# Side-chain chemistry at a nanobody interface with a DUF3168 domain-containing protein

A surface that mixes charged and nonpolar groups poses an awkward chemical problem: covering hydrocarbon is favorable, but stripping water from a neighboring charge is costly unless the binder supplies a polar partner. The site examined here, on a DUF3168 domain-containing protein, was such a surface. Its helices displayed carboxylates beside leucines, a tyrosine and a lysine, with loops and strands completing the site.

The target had the sequence: MKDLSELEFSDLVYEKLENLYKNKPILSNPNTESKFPILELHTPLKSVNLTENGFPIRSTFQISITCWNEKQRQAMKMIDKVDKKLQELNFTRTNTSPAVYDPILQKYGITITFEVCYNSITTSFNLR

The starting binder, a nanobody (VHH), had the sequence: QVQLVESGGGLVQAGGTLKLSCAASGSLSKFVQMAWYRQAPGKQRELVASIFGEYYLEYADSVKGRFTISKDNAENTLYLRMNSLKPEDTAVYYCKARARSDNSLEDYWGQGTQVTVSS

The two are predicted to dock like this:
Amino acid sequence: MKDLSELEFSDLVYEKLENLYKNKPILSNPNTESKFPILELHTPLKSVNLTENGFPIRSTFQISITCWNEKQRQAMKMIDKVDKKLQELNFTRTNTSPAVYDPILQKYGITITFEVCYNSITTSFNLR
Amino acid sequence: QVQLVESGGGLVQAGGTLKLSCAASGSLSKFVQMAWYRQAPGKQRELVASIFGEYYLEYADSVKGRFTISKDNAENTLYLRMNSLKPEDTAVYYCKARARSDNSLEDYWGQGTQVTVSS
Repeated sequence: MKDLSELEFSDLVYEKLENLYKNKPILSNPNTESKFPILELHTPLKSVNLTENGFPIRSTFQISITCWNEKQRQAMKMIDKVDKKLQELNFTRTNTSPAVYDPILQKYGITITFEVCYNSITTSFNLR
Repeated sequence: QVQLVESGGGLVQAGGTLKLSCAASGSLSKFVQMAWYRQAPGKQRELVASIFGEYYLEYADSVKGRFTISKDNAENTLYLRMNSLKPEDTAVYYCKARARSDNSLEDYWGQGTQVTVSS
């Protein structure tokens, strides 16, 4: 039985999202030199739900993504594209933040959170 | 520097089988992802199959059930076993490996191997 690490999960999510927009996702806050629109991928969380002989066999992954854009409505439209892409992996969106204006960047950010179950026996993502 | 060399391509009749190999110049365990892509004449390069880490596999819908990706860490080799080949599988097949370098991901590509499926 073989597990999927937080780092491997993060890299997989990056691969799924990297071509949604011209600008590749970033792993840290944007700065004044960043190009928009852009997705910011946050560090994922992993909760081990079931183990066998000390090895994880069922886990829940959670990841948050901030959609950054010029205007609030444009940032909201980014949610739909991310949803559609991650639904291919049985992800469920569990939260959406209010839009936040960053006065230094002069951009709007909306943070969305996804959850998915991982089965280490079948090596597959399942709906929660 | 990572080098990837594909082999095993060739001409095969429809319904036939081929096994592609991609030899890496170093350990496969350092790659976060390895994959096979293909590009038919006049078409964009498309994903065929990938493996993330050791166990997470993905396949394009057009090849699911017919193709199998695998790797052998002892031989530092990625494989693609292609069964029930169709003329539309004709393409140059490329091996890809993705490694983490500092805070970025780097892609390495092989030179490609031609697969031609005749009717």

Residues were numbered sequentially along each chain, without an antibody numbering scheme. All structures and binding effects described here were computed, and none was an experimental finding. Each mutant was made from, and compared with, the running best, which was initially the starting design.

## 1. Phe52Val and Gly53Lys

The first mutant altered adjacent residues in the binder's CDR2. Phe52 had rested against target Leu12 and Glu15, while Gly53 had only grazed target Glu8. The predicted outcome was a large loss of affinity, and no reliable bound arrangement emerged. Valine may have covered too little surface, or lysine may have fitted poorly, but the two effects could not be separated. Neither substitution was kept.

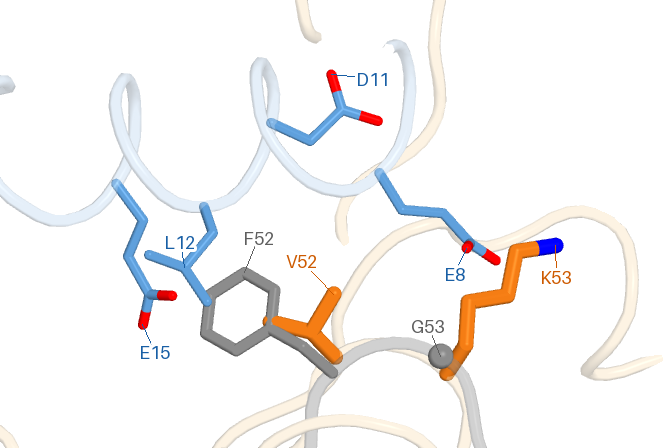
Phe52Val and Gly53Lys, with old side chains in gray, new ones in orange, and target Glu8, Asp11, Leu12 and Glu15 in blue. Here and below, any dashes link polar atoms that lie close in one sampled model; the text goes by what most predictions agree on, which may be fewer bonds.

## 2. Arg98His

Arg98, in the binder's CDR3, formed a salt bridge with target Glu18. With histidine there, the nanobody was predicted to bind far more loosely and could not be placed with confidence. Histidine is shorter than arginine and mostly uncharged at neutral pH, so it probably gave up the bridge without compensation. Arginine stayed.

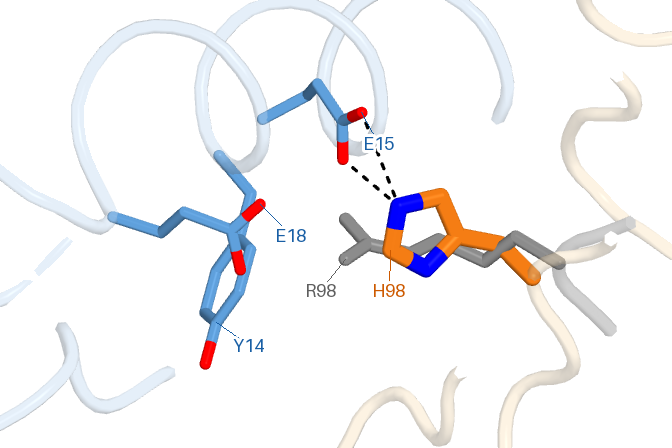
Arg98His beside target Tyr14, Glu15 and Glu18.

## 3. Glu58Leu

Glu58 of the binder's CDR2 had mixed surroundings, pairing with target Lys16 while lying near the like charge of target Glu15. When it became leucine, modelled binding got much worse, and the substitution was dropped. No dependable complex was obtained, but losing the salt bridge plausibly cost more than relieving the repulsion returned.

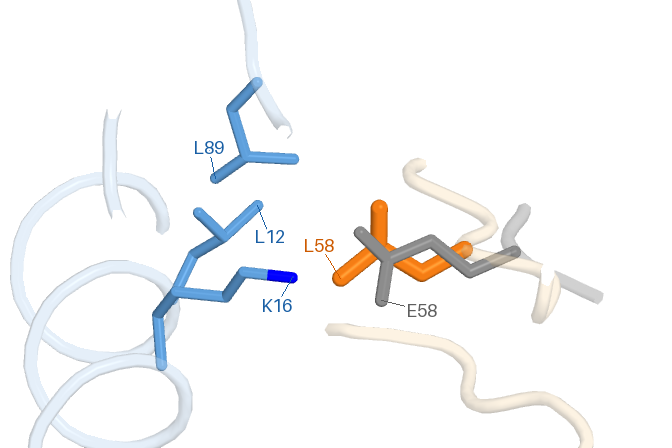
Glu58Leu with target Leu12, Lys16 and Leu89.

## 4. Glu58Ser

Serine, small and polar, next replaced the binder glutamate that paired with target Lys16. This mutant's computed binding was much weaker than that of the running best, and its position on the target was uncertain. Polarity alone seemed insufficient, perhaps because a hydroxyl on so short a side chain offered neither glutamate's reach nor its charge. Glu58 was retained.

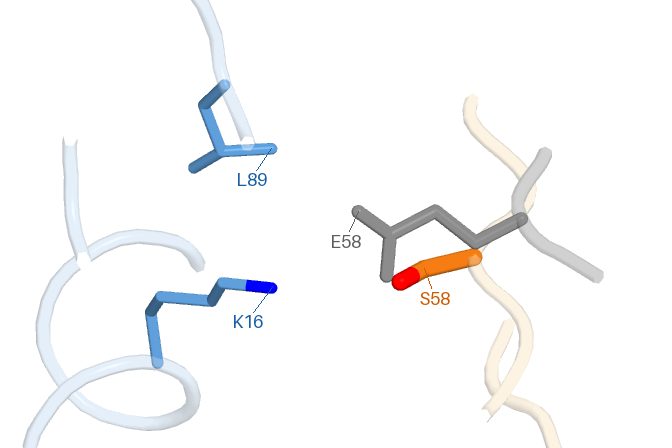
Glu58Ser with target Lys16 and Leu89.

## 5. Tyr56Asp

Tyr56, also in the binder's CDR2, lay against target Leu12, Tyr118 and Phe125. With aspartate in its place, the binder was predicted to fall far short of the running best, and the change was discarded. Although the new contacts could not be established, a short carboxylate would be expected to suit this nonpolar patch poorly, covering less of it and being costly to bury.

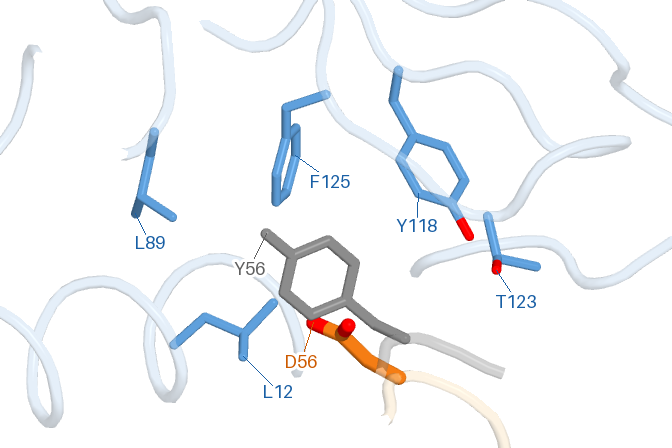
Tyr56Asp among target Leu12, Leu89, Tyr118, Thr123 and Phe125.

## 6. Tyr56Phe and Arg100Glu

This mutant removed the hydroxyl from binder Tyr56, which met target Leu12, Tyr118 and Phe125. It also reversed the charge of CDR3 Arg100, which touched target Leu7 and formed a salt bridge with Asp11. The pair gave a large computed loss in affinity, with no trustworthy bound structure, and was not kept. Repulsion between the new glutamate and target Asp11 was a plausible cause, although a role for the missing hydroxyl could not be excluded.

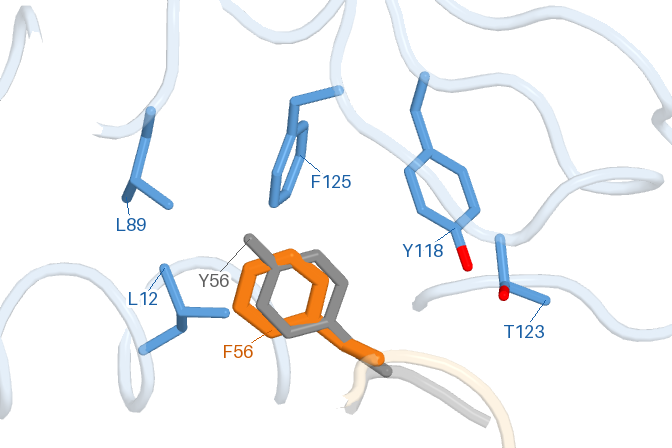
Tyr56Phe, laid onto the earlier design's pose, with target Leu12, Tyr118 and Phe125.

## 7. Glu58Ala

Alanine reduced binder Glu58, the partner of target Lys16, to a methyl side chain. A large loss of affinity was predicted, and the binding geometry remained unresolved. Leucine, serine and alanine differed in size and polarity yet fared alike, which pointed to the carboxylate as the feature that mattered. The running best was unchanged.

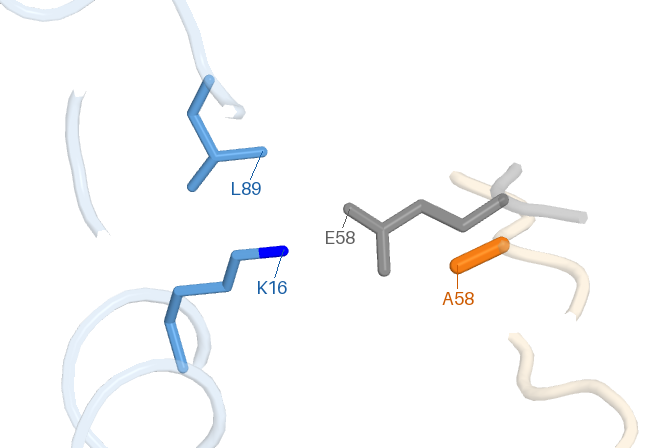
Glu58Ala with target Lys16 and Leu89.

## 8. Phe52Leu

Leucine replaced the binder's Phe52 ring, which had covered target Leu12 and Glu15. The mutant was predicted to bind about as tightly as the running best. Leu52 touched target Glu8, Asp11 and Leu12, while binder Arg100 lost its contact with target Leu7. These changes apparently balanced, suggesting that a sizeable nonpolar group could serve here without being aromatic. In the absence of a gain, Phe52 stayed.

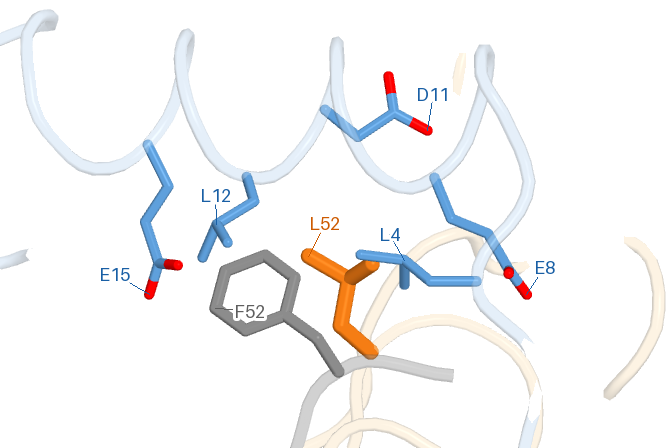
Phe52Leu with target Leu4, Glu8, Asp11, Leu12 and Glu15.

## 9. Arg98Tyr

Binder Arg98, which bridged to target Glu18, was exchanged for tyrosine. Predicted binding became far worse, and no convincing complex was found. The neutral ring could not reproduce the ion pair and may have been too rigid to settle into other contacts. The substitution was set aside.

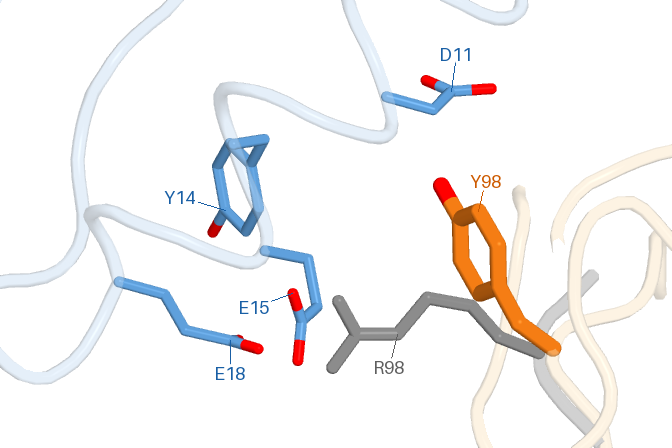
Arg98Tyr, laid onto the earlier design's pose, with target Asp11, Tyr14, Glu15 and Glu18.

## 10. Tyr55Val

Tyr55 of the binder's CDR2 leaned on Lys2, in a loop at the target's amino terminus. The valine mutant's modelled binding was stronger than that of the running best. Val55 preserved the contact with Lys2 and added one with target Leu4, so a compact, branched side chain may have fitted this loop more comfortably than a long aromatic one. Tyr55Val was carried forward.

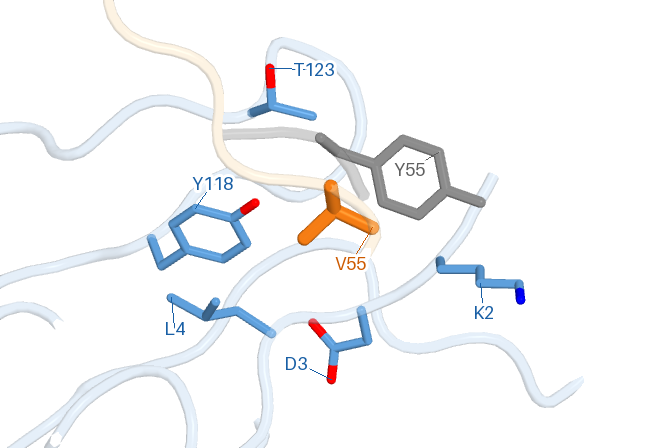
Tyr55Val with target Lys2, Asp3, Leu4, Tyr118 and Thr123.

## 11. Arg98Met

In the binder now carrying Val55, methionine replaced Arg98, the salt-bridge partner of target Glu18. This mutant was predicted to underperform the running best and was not adopted. Met98 lay against target Glu15, and binder Lys96 gained salt bridges with target Glu15 and Glu18, but binder Asp107 came close to the like charge of Glu18. A flexible, unbranched chain thus seemed able to fit, although the rearranged charges apparently did not make up for the arginine in this background.

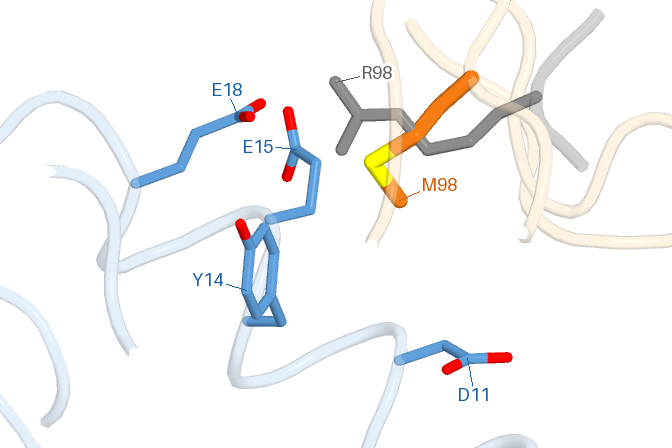
Arg98Met with target Asp11, Tyr14, Glu15 and Glu18.

## 12. Leu105Tyr

Leu105 of the binder's CDR3 sat against target Tyr14. Its replacement by tyrosine produced a large gain in predicted affinity. Tyr105 maintained that contact, and it both pressed against target Asp11 and formed a hydrogen bond to it. Tyrosine probably suited this mixed surface because its ring could meet an aromatic neighbor while its hydroxyl supplied a polar partner. Leu105Tyr joined Tyr55Val in the running best.

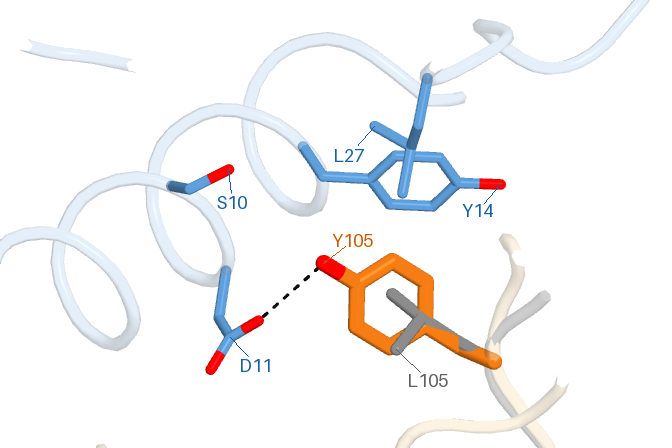
Leu105Tyr with target Ser10, Asp11, Tyr14 and Leu27.

## 13. Tyr56Lys and Tyr105Phe

Two binder tyrosines were changed together: Tyr56, then touching target Leu12 and Phe125, and Tyr105, which contacted target Tyr14 and was hydrogen-bonded to Asp11. The predicted outcome was a large loss of affinity, so both tyrosines stayed.

Lys56 merely brushed target Thr123, while Phe105 remained against Asp11 and Tyr14 without the hydrogen bond. Elsewhere, binder Phe52 and Val55 gained contacts with target Asp11 and Thr123, respectively, and binder Arg100 parted from target Leu7. The uncovered nonpolar patch, the missing hydrogen bond, or both could have caused the decline.

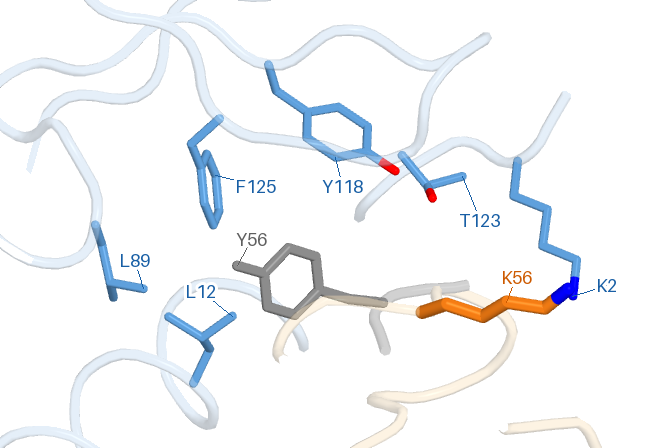
Tyr56Lys with target Lys2, Leu12, Leu89, Tyr118, Thr123 and Phe125.

## 14. Glu54Asp

Glu54, in the binder's CDR2, made only glancing contact with target Lys2 and Glu8. Shortened to aspartate, it gave a binder expected to hold the target much as the running best did. A backbone hydrogen bond linked Asp54 to Lys2, and binder Val55 regained a contact with target Leu4 that had lapsed in the running best. These additions did not explain the level outcome, though a peripheral change that preserved charge might well matter little. Glu54 was kept.

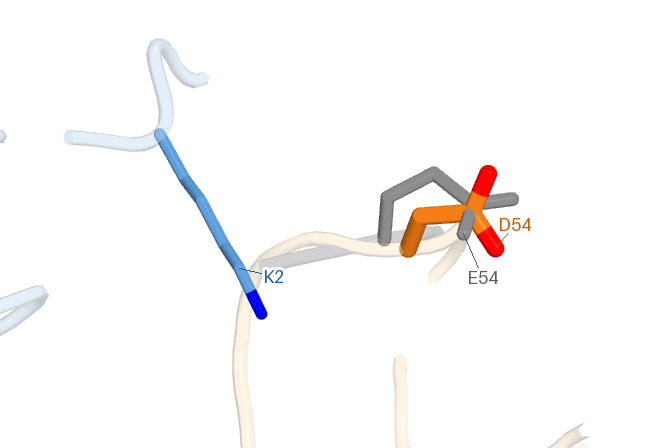
Glu54Asp beside target Lys2.

## 15. Arg98His

Histidine was tried again at binder position 98, now alongside Val55 and Tyr105, with the arginine still paired to target Glu18. Computed binding got much worse, and the nanobody had no well-defined placement. The gains elsewhere apparently could not offset a residue lacking both arginine's charge and its flexible reach. The mutant was discarded.

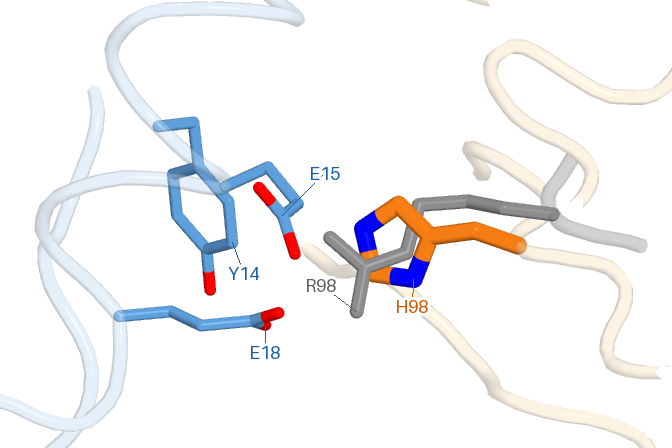
Arg98His with target Tyr14, Glu15 and Glu18.

## 16. Gly53Phe and Arg98Met

This mutant put a ring at binder Gly53, which had scarcely reached target Glu8, and methionine at binder Arg98, which had bridged to target Glu18. Its predicted binding was stronger than that of the running best, and both substitutions were kept.

Phe53 spread across target Leu4, Glu8 and Asp11, while Met98 lay along target Tyr14 and Glu15. Target Glu15 also gained a contact with binder Gln33 in CDR1 and a hydrogen bond from framework Tyr37, and binder Tyr56 reached target Thr123. The broader packing may have outweighed the lost salt bridge. Arg98Met alone had been unfavorable, but that comparison preceded Leu105Tyr, and Gly53Phe was never tried alone, so the gain could be assigned only to the pair.

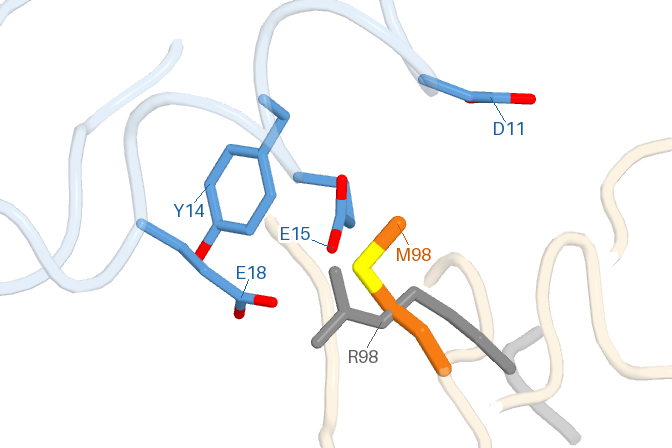
Arg98Met among target Asp11, Tyr14, Glu15 and Glu18.

## What the target favored

The best design overall carried Gly53Phe, Tyr55Val, Arg98Met and Leu105Tyr. Its interface was modelled with confidence, and its predicted binding was far better than that of the starting nanobody.

Its sequence was: QVQLVESGGGLVQAGGTLKLSCAASGSLSKFVQMAWYRQAPGKQRELVASIFFEVYLEYADSVKGRFTISKDNAENTLYLRMNSLKPEDTAVYYCKAMARSDNSYEDYWGQGTQVTVSS

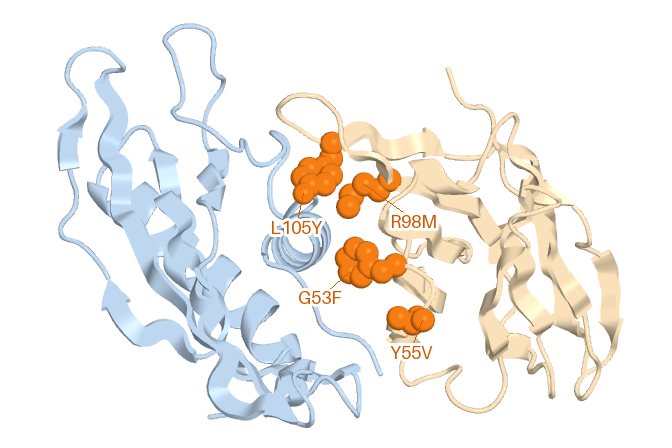
The whole final complex, with the target in pale blue, the binder in pale orange, and side chains that differ from the start as orange spheres.

The predictions favored a CDR2 that covered the target's nonpolar groups. Binder Tyr56 lay over target Leu12 and Phe125, phenylalanine or leucine served at position 52, and valine was preferred to tyrosine at 55. Phe53 extended this coverage to target Leu4, with a benefit seen in combination with Met98.

They also favored partners for the target's charges: binder Glu58 for Lys16, and binder Arg100 and Tyr105 for Asp11, with tyrosine at 105 giving the largest single gain. In the final model, binder Lys96 paired with target Glu15 and Glu18. Position 98 suited a long, flexible chain, either arginine or, in the company of Phe53 and Tyr105, methionine.

The predictions argued against histidine or tyrosine at binder position 98, neutral replacements at 58, and aspartate at 56. Three pairs were also disfavored, without the cause being isolated: Val52 with Lys53, Phe56 with Glu100, and Lys56 with Phe105. Overall, the modelled target rewarded broad nonpolar coverage combined with salt bridges or hydrogen bonds to the charges beside it.